# Antibody Fv design against restriction endonuclease subunit S

The target was restriction endonuclease subunit S from Lactobacillales, possibly a single domain of it.

Target sequence: MNSSVSSYYEKSGKMAHKIDVPHDDLPANWKWSRLSQLGILIRGSGIKKNETTAEGIGCVRYGELYTTYDYFFTSTKSFTTRKVAEKSKEIATSDILMTLTGENKEDIGKATVYLGEEKIVMGGDLTKLTGHNMNPVFLSLLLNSPQIISQKSSVATGNIIVHISNDKLGKMLVPVPPLPEQAKIVTQVEGLNLQISQLPE

Starting Fv, with its heavy chain (HC) and light chain (LC) each numbered sequentially: VH: DVQLQQSGAELVRPGASVKLSCKASGYSIIVYFMHWVKQTPVHGLEWIGAINPRSGKTAYSQKFKGKATKTADKSSSTAYMELRSLTSEDSAVYYCTISFGWYQPLLYWGQGTLVTVSS VL: DIVMTQSPKSMSMSVGERVTLSCKASENVINKLSWYQQKPEQSPKLLIYGASNRNTGVPDRFTGSGSATDFTLTLSSVQAEDLADYYCGQNAKYPLTFGAGTKLELK

In silico complex, binder last:
């Protein structure tokens, strides 16, 4: 039974590590994919805190994924100068951002999606997944799901400062539904969030 | 679940303008982009352009710049495309279709609107 | 613009036969390639996206493969309901472009 997909992958990898891949029957036309098969992971470059400005080119610093943005955002809290931005990586509409640095293994690799249209740039300790063919909100929600958090936590390194690499993120196994099912899940989540926001505080 | 309902057939004279509509239902507006595609027997399927209804930002094929103008009304989930200065070469079936972003597959298609330009 | 070249232009098949359709892009589109099915007097329907991912309701006899510039759509056993025009389209670069199509007819 262990001669299925995980056994095949391990033979090609030639590593001592044993990767446990749960064997669940997926619904019709769903498939398992490595994250690196869904798009391209590109690491950002540093934007120091003292390089931020009150206005200018929008920028994202990794700590903001933990404190400021939920599963999507359309505008940035932080800005930087044109000079800094010219040396930084751009974030395009529908790019998924994930942290590469954090304070605990439960939060490492926290994801969000940019849904704005303005030119913005990304700082260090972040990566973006770009060029995917998926519903961008669904992908953001998926990458924050317990199953995917468990994969990130299992391969993250460090004690006080936790780190995860693009290579390790790219090797994660994610379930990929057909596009209509991705949209259905997003609609259900958006319906629940609307109901929650309407409750008394 | 998602439905795209396009406006009815148009019979128009050369030089006139026509405004086509496409109403979307059955999904959240937050992540959809509306595209327009022209189909003729001679040229097959031709992408005209797209609009992000949330922001109003558009993209156009160079061939259709000046010919087509796309707009959207978020409150009614309706996208529009106006074709100007019609000629017989504009006679075609025009589809609206949805993607989940720029540079994404065209997932849901409307039923098409036949435009006939006749003198 | 990226030119999409499909072959053959048409073919006649018997039910149960294996069919392979070709689509070639003039530039590298990675895996941003879709296949559309269009039956007479109907709109196109997305069949395959990302080169190999089936849309909802698409039977497993349809298989998309290829990458970069060379792509194929394979029907392992053609059924009567598969008679249609098949178009490939790329979503890597604007303008989005489509092939001229392959007409699949039953003998």
């Amino acid at each position: 039974m262990n001669s299925s997909v995980s056994s095949y992958y391990e033979k090609s990898g030639k590593m001592a590590h044993k990767i446990d891949v749960p064997h669940d029957d997926l619904p019709a036309n769903w498939k398992w994919s490595r994250l690196s098969q869904l798009g391209i992971l590109i690491r950002g470059s540093g934007i120091k805190k003292n390089e931020t400005t009150a206005e200018g080119i929008g920028c994202v610093r990794y700590g903001e994924l933990y404190t400021t943005y939920d599963y999507f955002f359309t505008s940035t809290k932080s800005f930087t100068t044109r000079k800094v931005a010219e040396k930084s990586k751009e974030i395009a509409t529908s790019d998924i951002l994930m942290t590469l640095t954090g304070e605990n293994k439960e939060d490492i690799g926290k994801a969000t999606v940019y849904l704005g249209e303005e030119k913005i740039v990304m700082g260090g300790d972040l990566t973006k997944l770009t060029g995917h063919n998926m519903n961008p909100v669904f992908l953001s929600l998926l990458l924050n799901s317990p199953q995917i958090i468990s994969q990130k936590s299992s391969v993250a390194t460090g004690n006080i400062i936790v780190h995860i690499s693009n290579d390790k993120l790219g090797k994660m196994l994610v379930p990929v539904p057909p596009l209509p099912e991705q949209a259905k899940i997003v609609t259900q989540v958006e319906g629940l969030n609307l109901q929650i926001s309407q409750l008394p505080e | 679940d998602v439905q795209l309902q396009q406006s009815g057939a148009e019979l128009v004279r050369p030089g006139a303008s026509v405004k086509l509509s496409c109403k979307a239902s059955g999904y959240s507006i937050i992540v959809y982009f509306m595209h327009w595609v022209k189909q003729t027997p001679v040229h097959g399927l031709e992408w005209i352009g797209a609009i992000n209804p949330r922001s109003g930002k558009t993209a156009y094929s160079q061939k259709f710049k000046g010919k087509a103008t796309k707009t959207a009304d978020k409150s009614s989930s309706t996208a529009y495309m106006e074709l100007r200065s019609l000629t017989s070469e504009d006679s075609a079936v025009y589809y609206c279709t949805i993607s989940f972003g720029w540079y994404q597959p065209l997932l849901y298609w409307g039923q098409g609107t036949l435009v006939t330009v006749s003198s | 613009d990226i030119v999409m070249t499909q072959s053959p232009k048409s073919m006649s098949m018997s039910v149960g036969e294996r069919v392979t359709l070709s689509c070639k892009a003039s530039e590298n589109v990675i895996n941003k390639l879709s296949w559309y099915q269009q039956k007479p007097e109907q709109s196109p329907k997305l069949l395959i996206y990302g080169a190999s991912n089936r849309n909802t309701g698409v039977p497993d006899r349809f298989t998309g493969s290829g990458s970069a510039t060379d792509f194929t759509l394979t029907l392992s056993s053609v059924q009567a309901e598969d008679l249609a025009d098949y178009y490939c389209g790329q979503n890597a670069k604007y303008p989005l472009t489509f092939g001229a199509g392959t007409k699949l007819e039953l003998k």

Every structure and outcome here is a computed prediction of the interface, with no lab measurement behind it.

## 1. HC S55D and HC Y108F

The first step changed S to D at HC position 55 (CDR-H2) and Y to F at HC position 108 (CDR-H3). The old residues only grazed target E117 and P180, respectively. Predicted affinity fell sharply from the starting design, and the variant had no reliable pose. An aspartate near E117 may have been repelled, but the two mutations could not be judged separately.

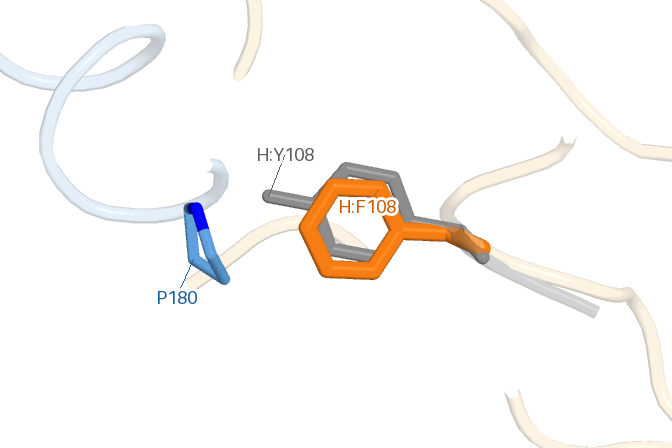
HC Y108F beside target P180, with the old side chain in gray, the new one in orange and target residues in blue. These views use one predicted model apiece and draw its polar contacts as dashes; a bond that most other predictions lack is treated as absent in the text.

## 2. HC Q104F

HC Q104, in CDR-H3, hydrogen bonded to the backbone of target H132 and M134 and rested against N133. Changing Q to F at position 104 made the modelled interaction much weaker. The ring lay against target S94, H132 and N133, and contacts shifted at neighboring HC F100, W102 and P105. This target loop probably needs a polar partner for its backbone, which phenylalanine cannot be.

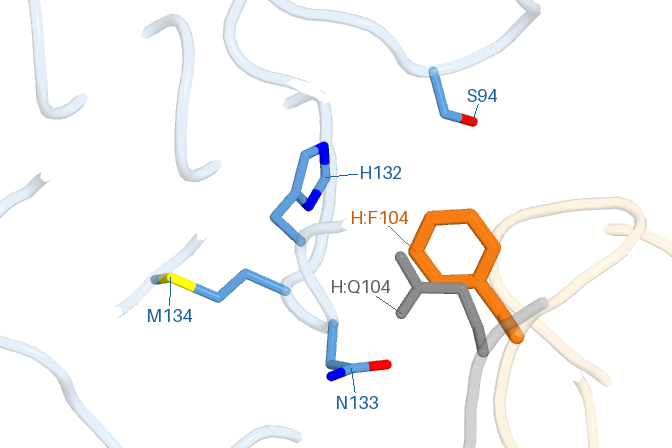
HC Q104F with target S94, H132, N133 and M134.

## 3. LC N53E

In CDR-L2, N to E at LC position 53 replaced a hydrogen bond partner of target K31. The result was a large predicted loss. Glutamate did form a salt bridge with K31, but HC Q104 lost its contacts with target N133 and M134, and HC P105 left L179. The new charge pair apparently did not make up for a looser CDR-H3.

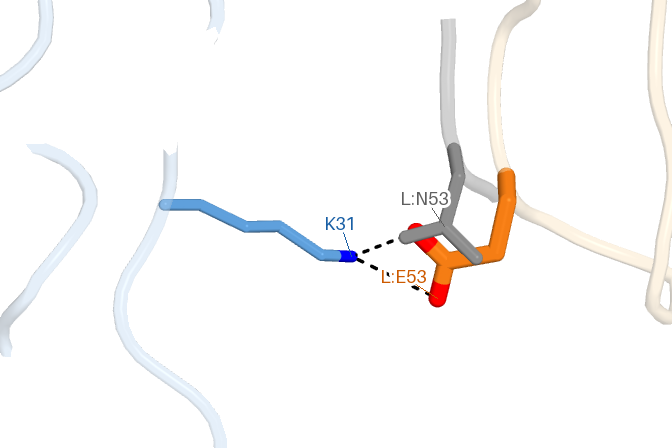
LC N53E next to target K31.

## 4. HC F33P and LC T56L

This step combined F to P at HC position 33 (CDR-H1) with T to L at LC position 56 (CDR-L2). HC F33 had brushed target E117, and LC T56 had sat against P180. Predicted affinity dropped steeply. Leucine reached target N29, P178 and P180, while proline made no lasting contact, and HC I30, P105 and L107 each lost packing. Proline may have distorted CDR-H1, though neither mutation was tested alone.

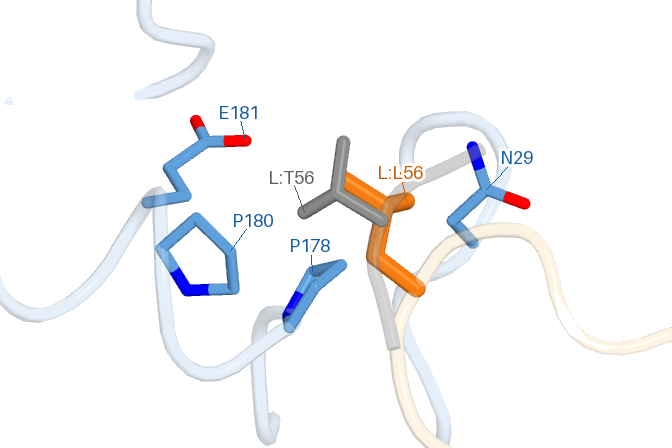
LC T56L among target N29, P178, P180 and E181.

## 5. HC K57A

HC K57, in CDR-H2, lay against target E117 and formed a salt bridge with it. With K to A at position 57, the modelled interaction got weaker. Alanine still touched E117, and HC Y108 gained packing against P180, so the missing charge pair was the likely cost.

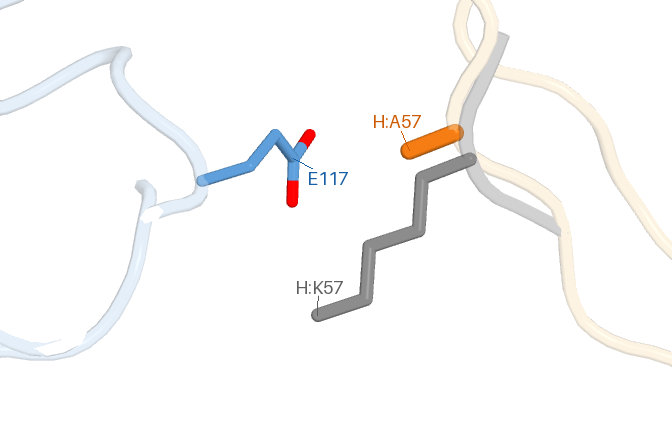
HC K57A beside target E117.

## 6. LC S52F

The mutation S to F at LC position 52 altered a CDR-L2 residue that hydrogen bonded to target K31. It brought a large predicted loss. Phenylalanine hardly reached K31, LC Y49 lost its bond to the target P177 backbone, and LC R54 and N55 lost contacts with N29. A bulky ring in place of a small hydroxyl seems to have displaced the loop.

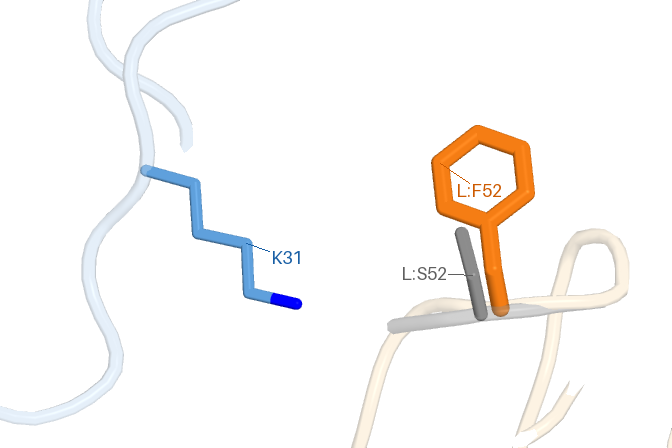
LC S52F near target K31.

## 7. LC N31R

LC N31, in CDR-L1, hydrogen bonded to target N133. After N to R at position 31, predicted affinity rose, and this variant became the parent sequence. Arginine bonded to N133 through its own backbone. LC Y49 gained packing against target N133 and a hydrogen bond to Q182, although HC I30 slipped off F72. The benefit may have come indirectly, from a better seated light chain.

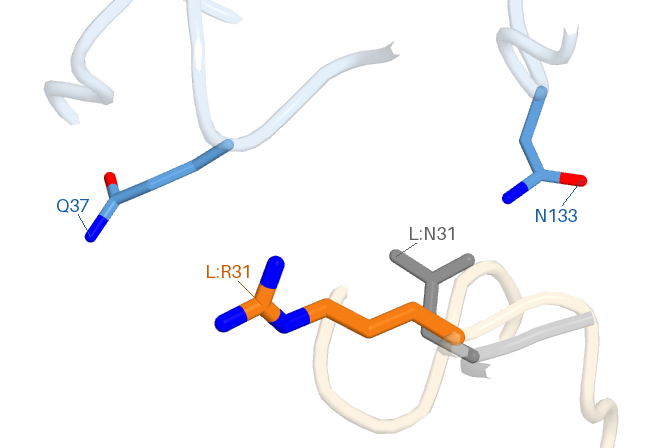
LC N31R with target Q37 and N133.

## 8. LC K32V

Next door, LC K32 hydrogen bonded to target N133 and to the backbone of G131 and H132. The change of K to V at position 32 weakened the modelled interaction greatly and left no dependable pose. Valine is short and has no side-chain donor, so it presumably could not anchor this target loop.

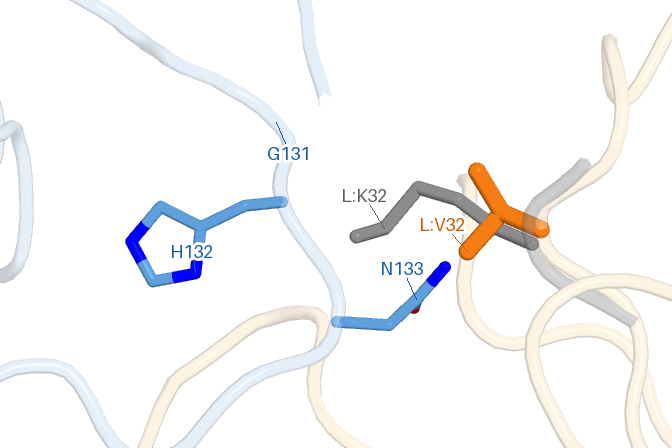
LC K32V, overlaid on the parent's pose, with target G131, H132 and N133.

## 9. LC S52M

This step tried S to M at LC position 52, where serine still hydrogen bonded to target K31. Predicted affinity fell far below the parent's. Methionine only skimmed K31, LC N53 lost its own bond to that lysine, and LC Y49 came away from target N133. Together with step 6, this suggested that larger nonpolar side chains suit the site poorly, whether rigid or flexible.

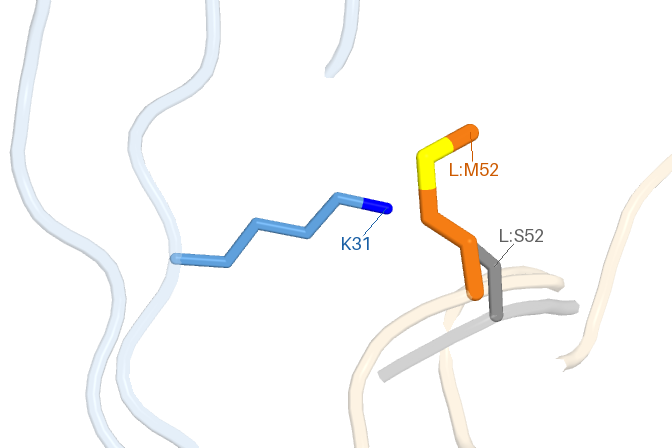
LC S52M near target K31.

## 10. HC I29S

HC I29, in CDR-H1, had no persistent contact with the target. Changing I to S at position 29 gave a predicted gain and a new parent sequence, which also retained LC R31. Serine lightly touched target V186 and E190. HC S28 lost its hydrogen bond to E190, but HC I30 gained packing against target F72, L115 and V137. The smaller residue probably let its neighbor settle onto that hydrophobic patch.

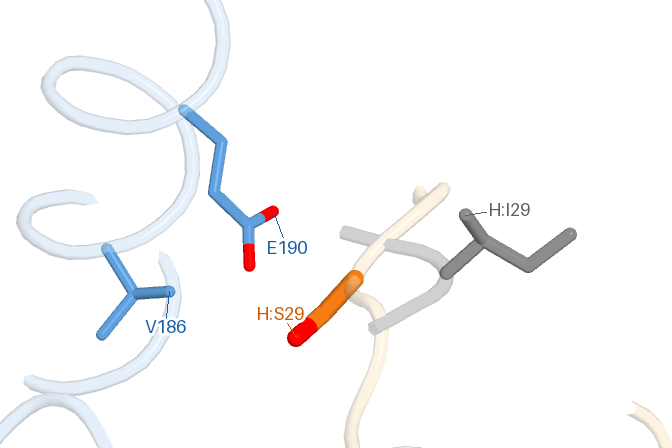
HC I29S facing target V186 and E190.

## 11. HC R54L

HC R54, in CDR-H2, had bonded to the target L115 backbone in the starting design but had no stable contact in the current parent. With R to L at position 54, the modelled interaction became much weaker. Leucine found no partner either. HC V31 lost its packing against target P136 and V137, and LC S52 lost its bond to K31. Contacts at the mutated position did not explain the result.

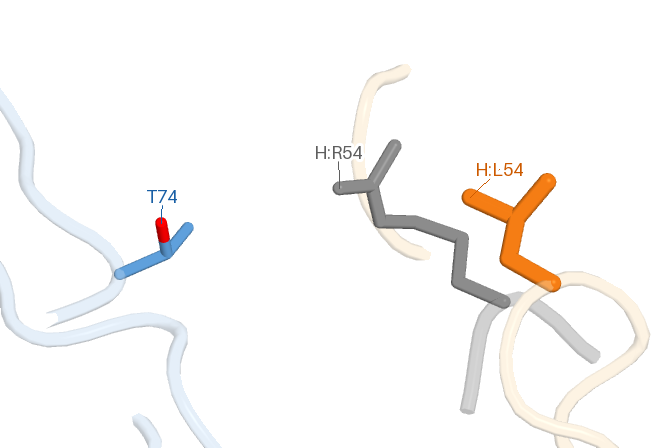
HC R54L with target T74.

## 12. HC P105L and LC T56I

Here P to L at HC position 105 came with T to I at LC position 56. HC P105, in CDR-H3, had rested on target N133 and L179, and LC T56 on P180. The pair produced a large predicted loss, with no trustworthy pose. Proline may have held CDR-H3 in shape, but the LC mutation could also have contributed.

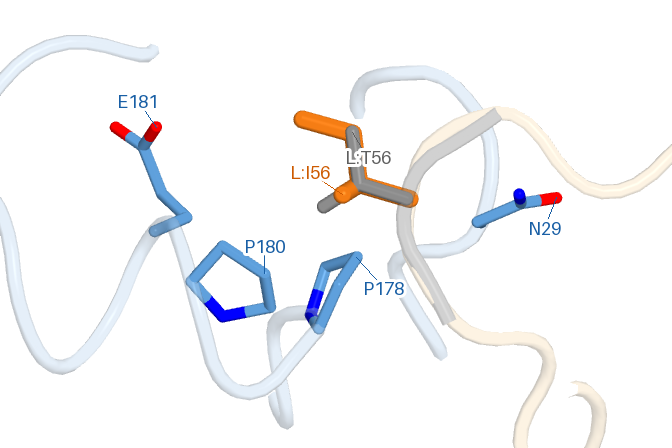
LC T56I, overlaid on the parent's pose, with target N29, P178, P180 and E181.

## 13. HC S29V and HC Y108F

The mutations were S to V at HC position 29 and Y to F at HC position 108. HC S29 had grazed target V186 and E190, and HC Y108 had grazed P180 and A183. Predicted affinity fell heavily. Neither new residue held a contact, HC I30 left target L115, and LC Y49 and R54 also lost contacts. Valine resembles the original isoleucine and may have undone step 10, but Y108F was also part of the predicted loss in step 1, so the cause stayed open.

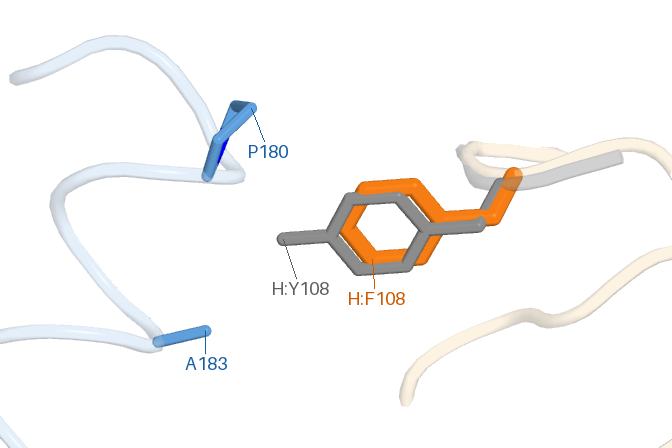
HC Y108F beside target P180 and A183.

## 14. HC R54Q

R to Q at HC position 54 put a neutral polar residue where arginine had no regular target partner. The modelled interaction weakened greatly. Glutamine made no lasting contact, and far from the mutation, LC R31 lost its bond to target N133 and LC Y49 its bonds to P177 and Q182. Polarity alone did not appear to replace arginine, for reasons the local contacts left unclear.

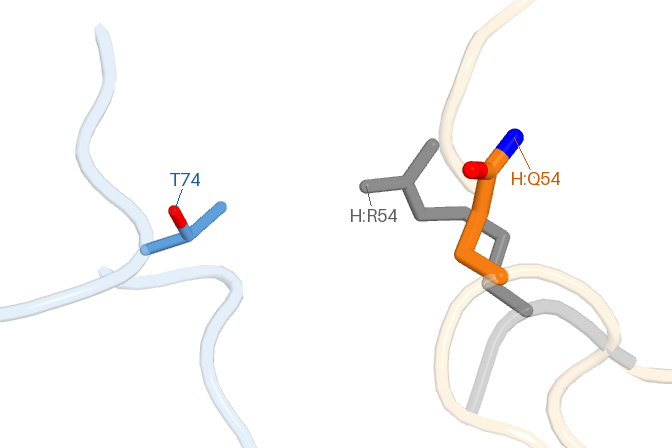
HC R54Q with target T74.

## 15. HC Y103T and LC N53Y

This step paired Y to T at HC position 103 (CDR-H3) with N to Y at LC position 53. HC Y103 had only brushed target H132, and by now LC N53 only brushed K31 and V176. Predicted affinity rose, and both mutations entered the parent sequence.

Threonine made no consistent contact, while the new tyrosine packed against target K31, L38 and V176 and hydrogen bonded to S33. HC S29 gained a bond to target E190, though LC Y49 lost its packing on N133 and LC R54 its bond to N29. A ring with a hydroxyl plausibly suits this mixed nonpolar and polar surface, but its effect was not separated from that of HC Y103T.

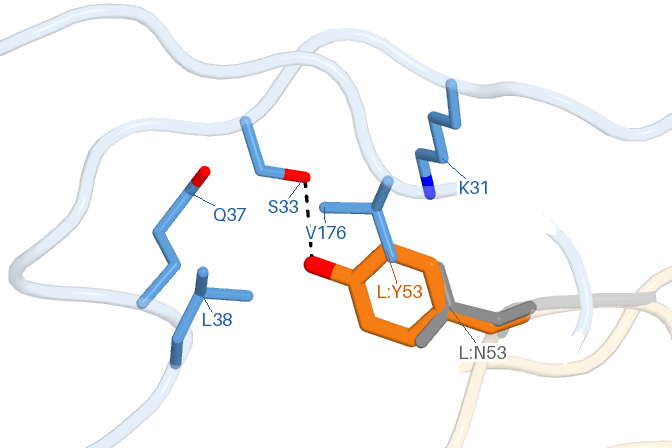
LC N53Y among target K31, S33, Q37, L38 and V176.

## 16. HC R54V

HC R54 still had no steady partner when it was changed from R to V at position 54. This gave a predicted loss. Valine also stayed clear of the target, while LC T56 gained a hydrogen bond to target E181 and LC Y49 lost its bond to Q182. All three replacements of HC R54 removed a positive charge, so longer-range attraction, perhaps to target E117, might have mattered. The direct contacts did not establish this.

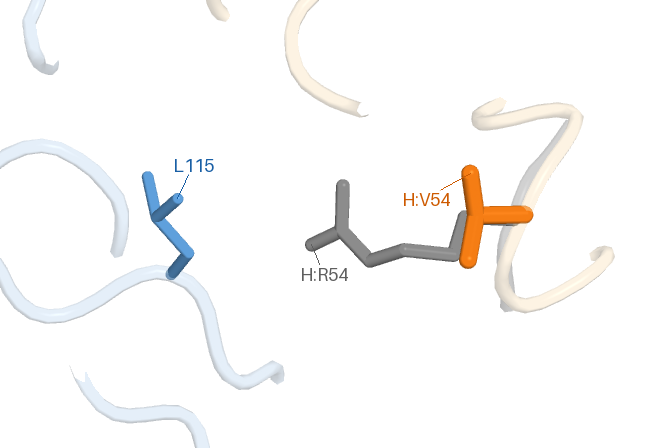
HC R54V with target L115.

## The best design

The variant from step 15 was the best overall, carrying HC I29S, HC Y103T, LC N31R and LC N53Y. Its predicted affinity was far above that of the starting design, and its interface was modelled with confidence.

Final sequence: VH: DVQLQQSGAELVRPGASVKLSCKASGYSSIVYFMHWVKQTPVHGLEWIGAINPRSGKTAYSQKFKGKATKTADKSSSTAYMELRSLTSEDSAVYYCTISFGWTQPLLYWGQGTLVTVSS VL: DIVMTQSPKSMSMSVGERVTLSCKASENVIRKLSWYQQKPEQSPKLLIYGASYRNTGVPDRFTGSGSATDFTLTLSSVQAEDLADYYCGQNAKYPLTFGAGTKLELK

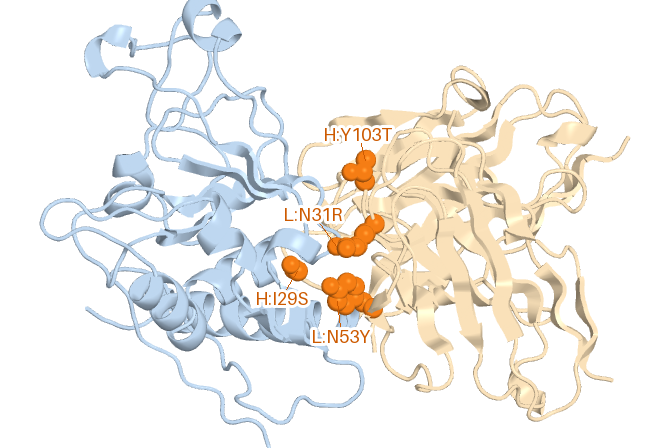
The whole final complex, with the target in pale blue, the binder in pale orange and side chains that differ from the start as orange spheres.

## What the predictions favored

The target loop from G131 to M134 called for long hydrogen bond donors, supplied by HC Q104 and LC K32, with LC R31 and N91 also bonding to N133. Target E117 favored a positive partner in HC K57, alongside hydrogen bonds from HC N52 and W102. At target K31, the predictions preferred a small polar residue at LC position 52. The best design placed tyrosine beside it at LC position 53, reaching target S33, L38 and V176.

Nonpolar packing supplied much of the rest. HC F100, P105 and L107 and LC Y49 surrounded target L179, while HC I30 and V31 covered F72, L115, P136 and V137. A small serine at HC position 29 accompanied that packing and bonded to target E190.

The predictions argued against nonpolar replacements for HC Q104, HC K57, LC K32 and LC S52, and against glutamate at LC position 53 despite its salt bridge. They also favored keeping HC R54, even without a steady contact. Mutations at HC positions 33, 55, 105 and 108 and LC position 56 appeared only in pairs with large predicted losses, so their individual costs remained uncertain.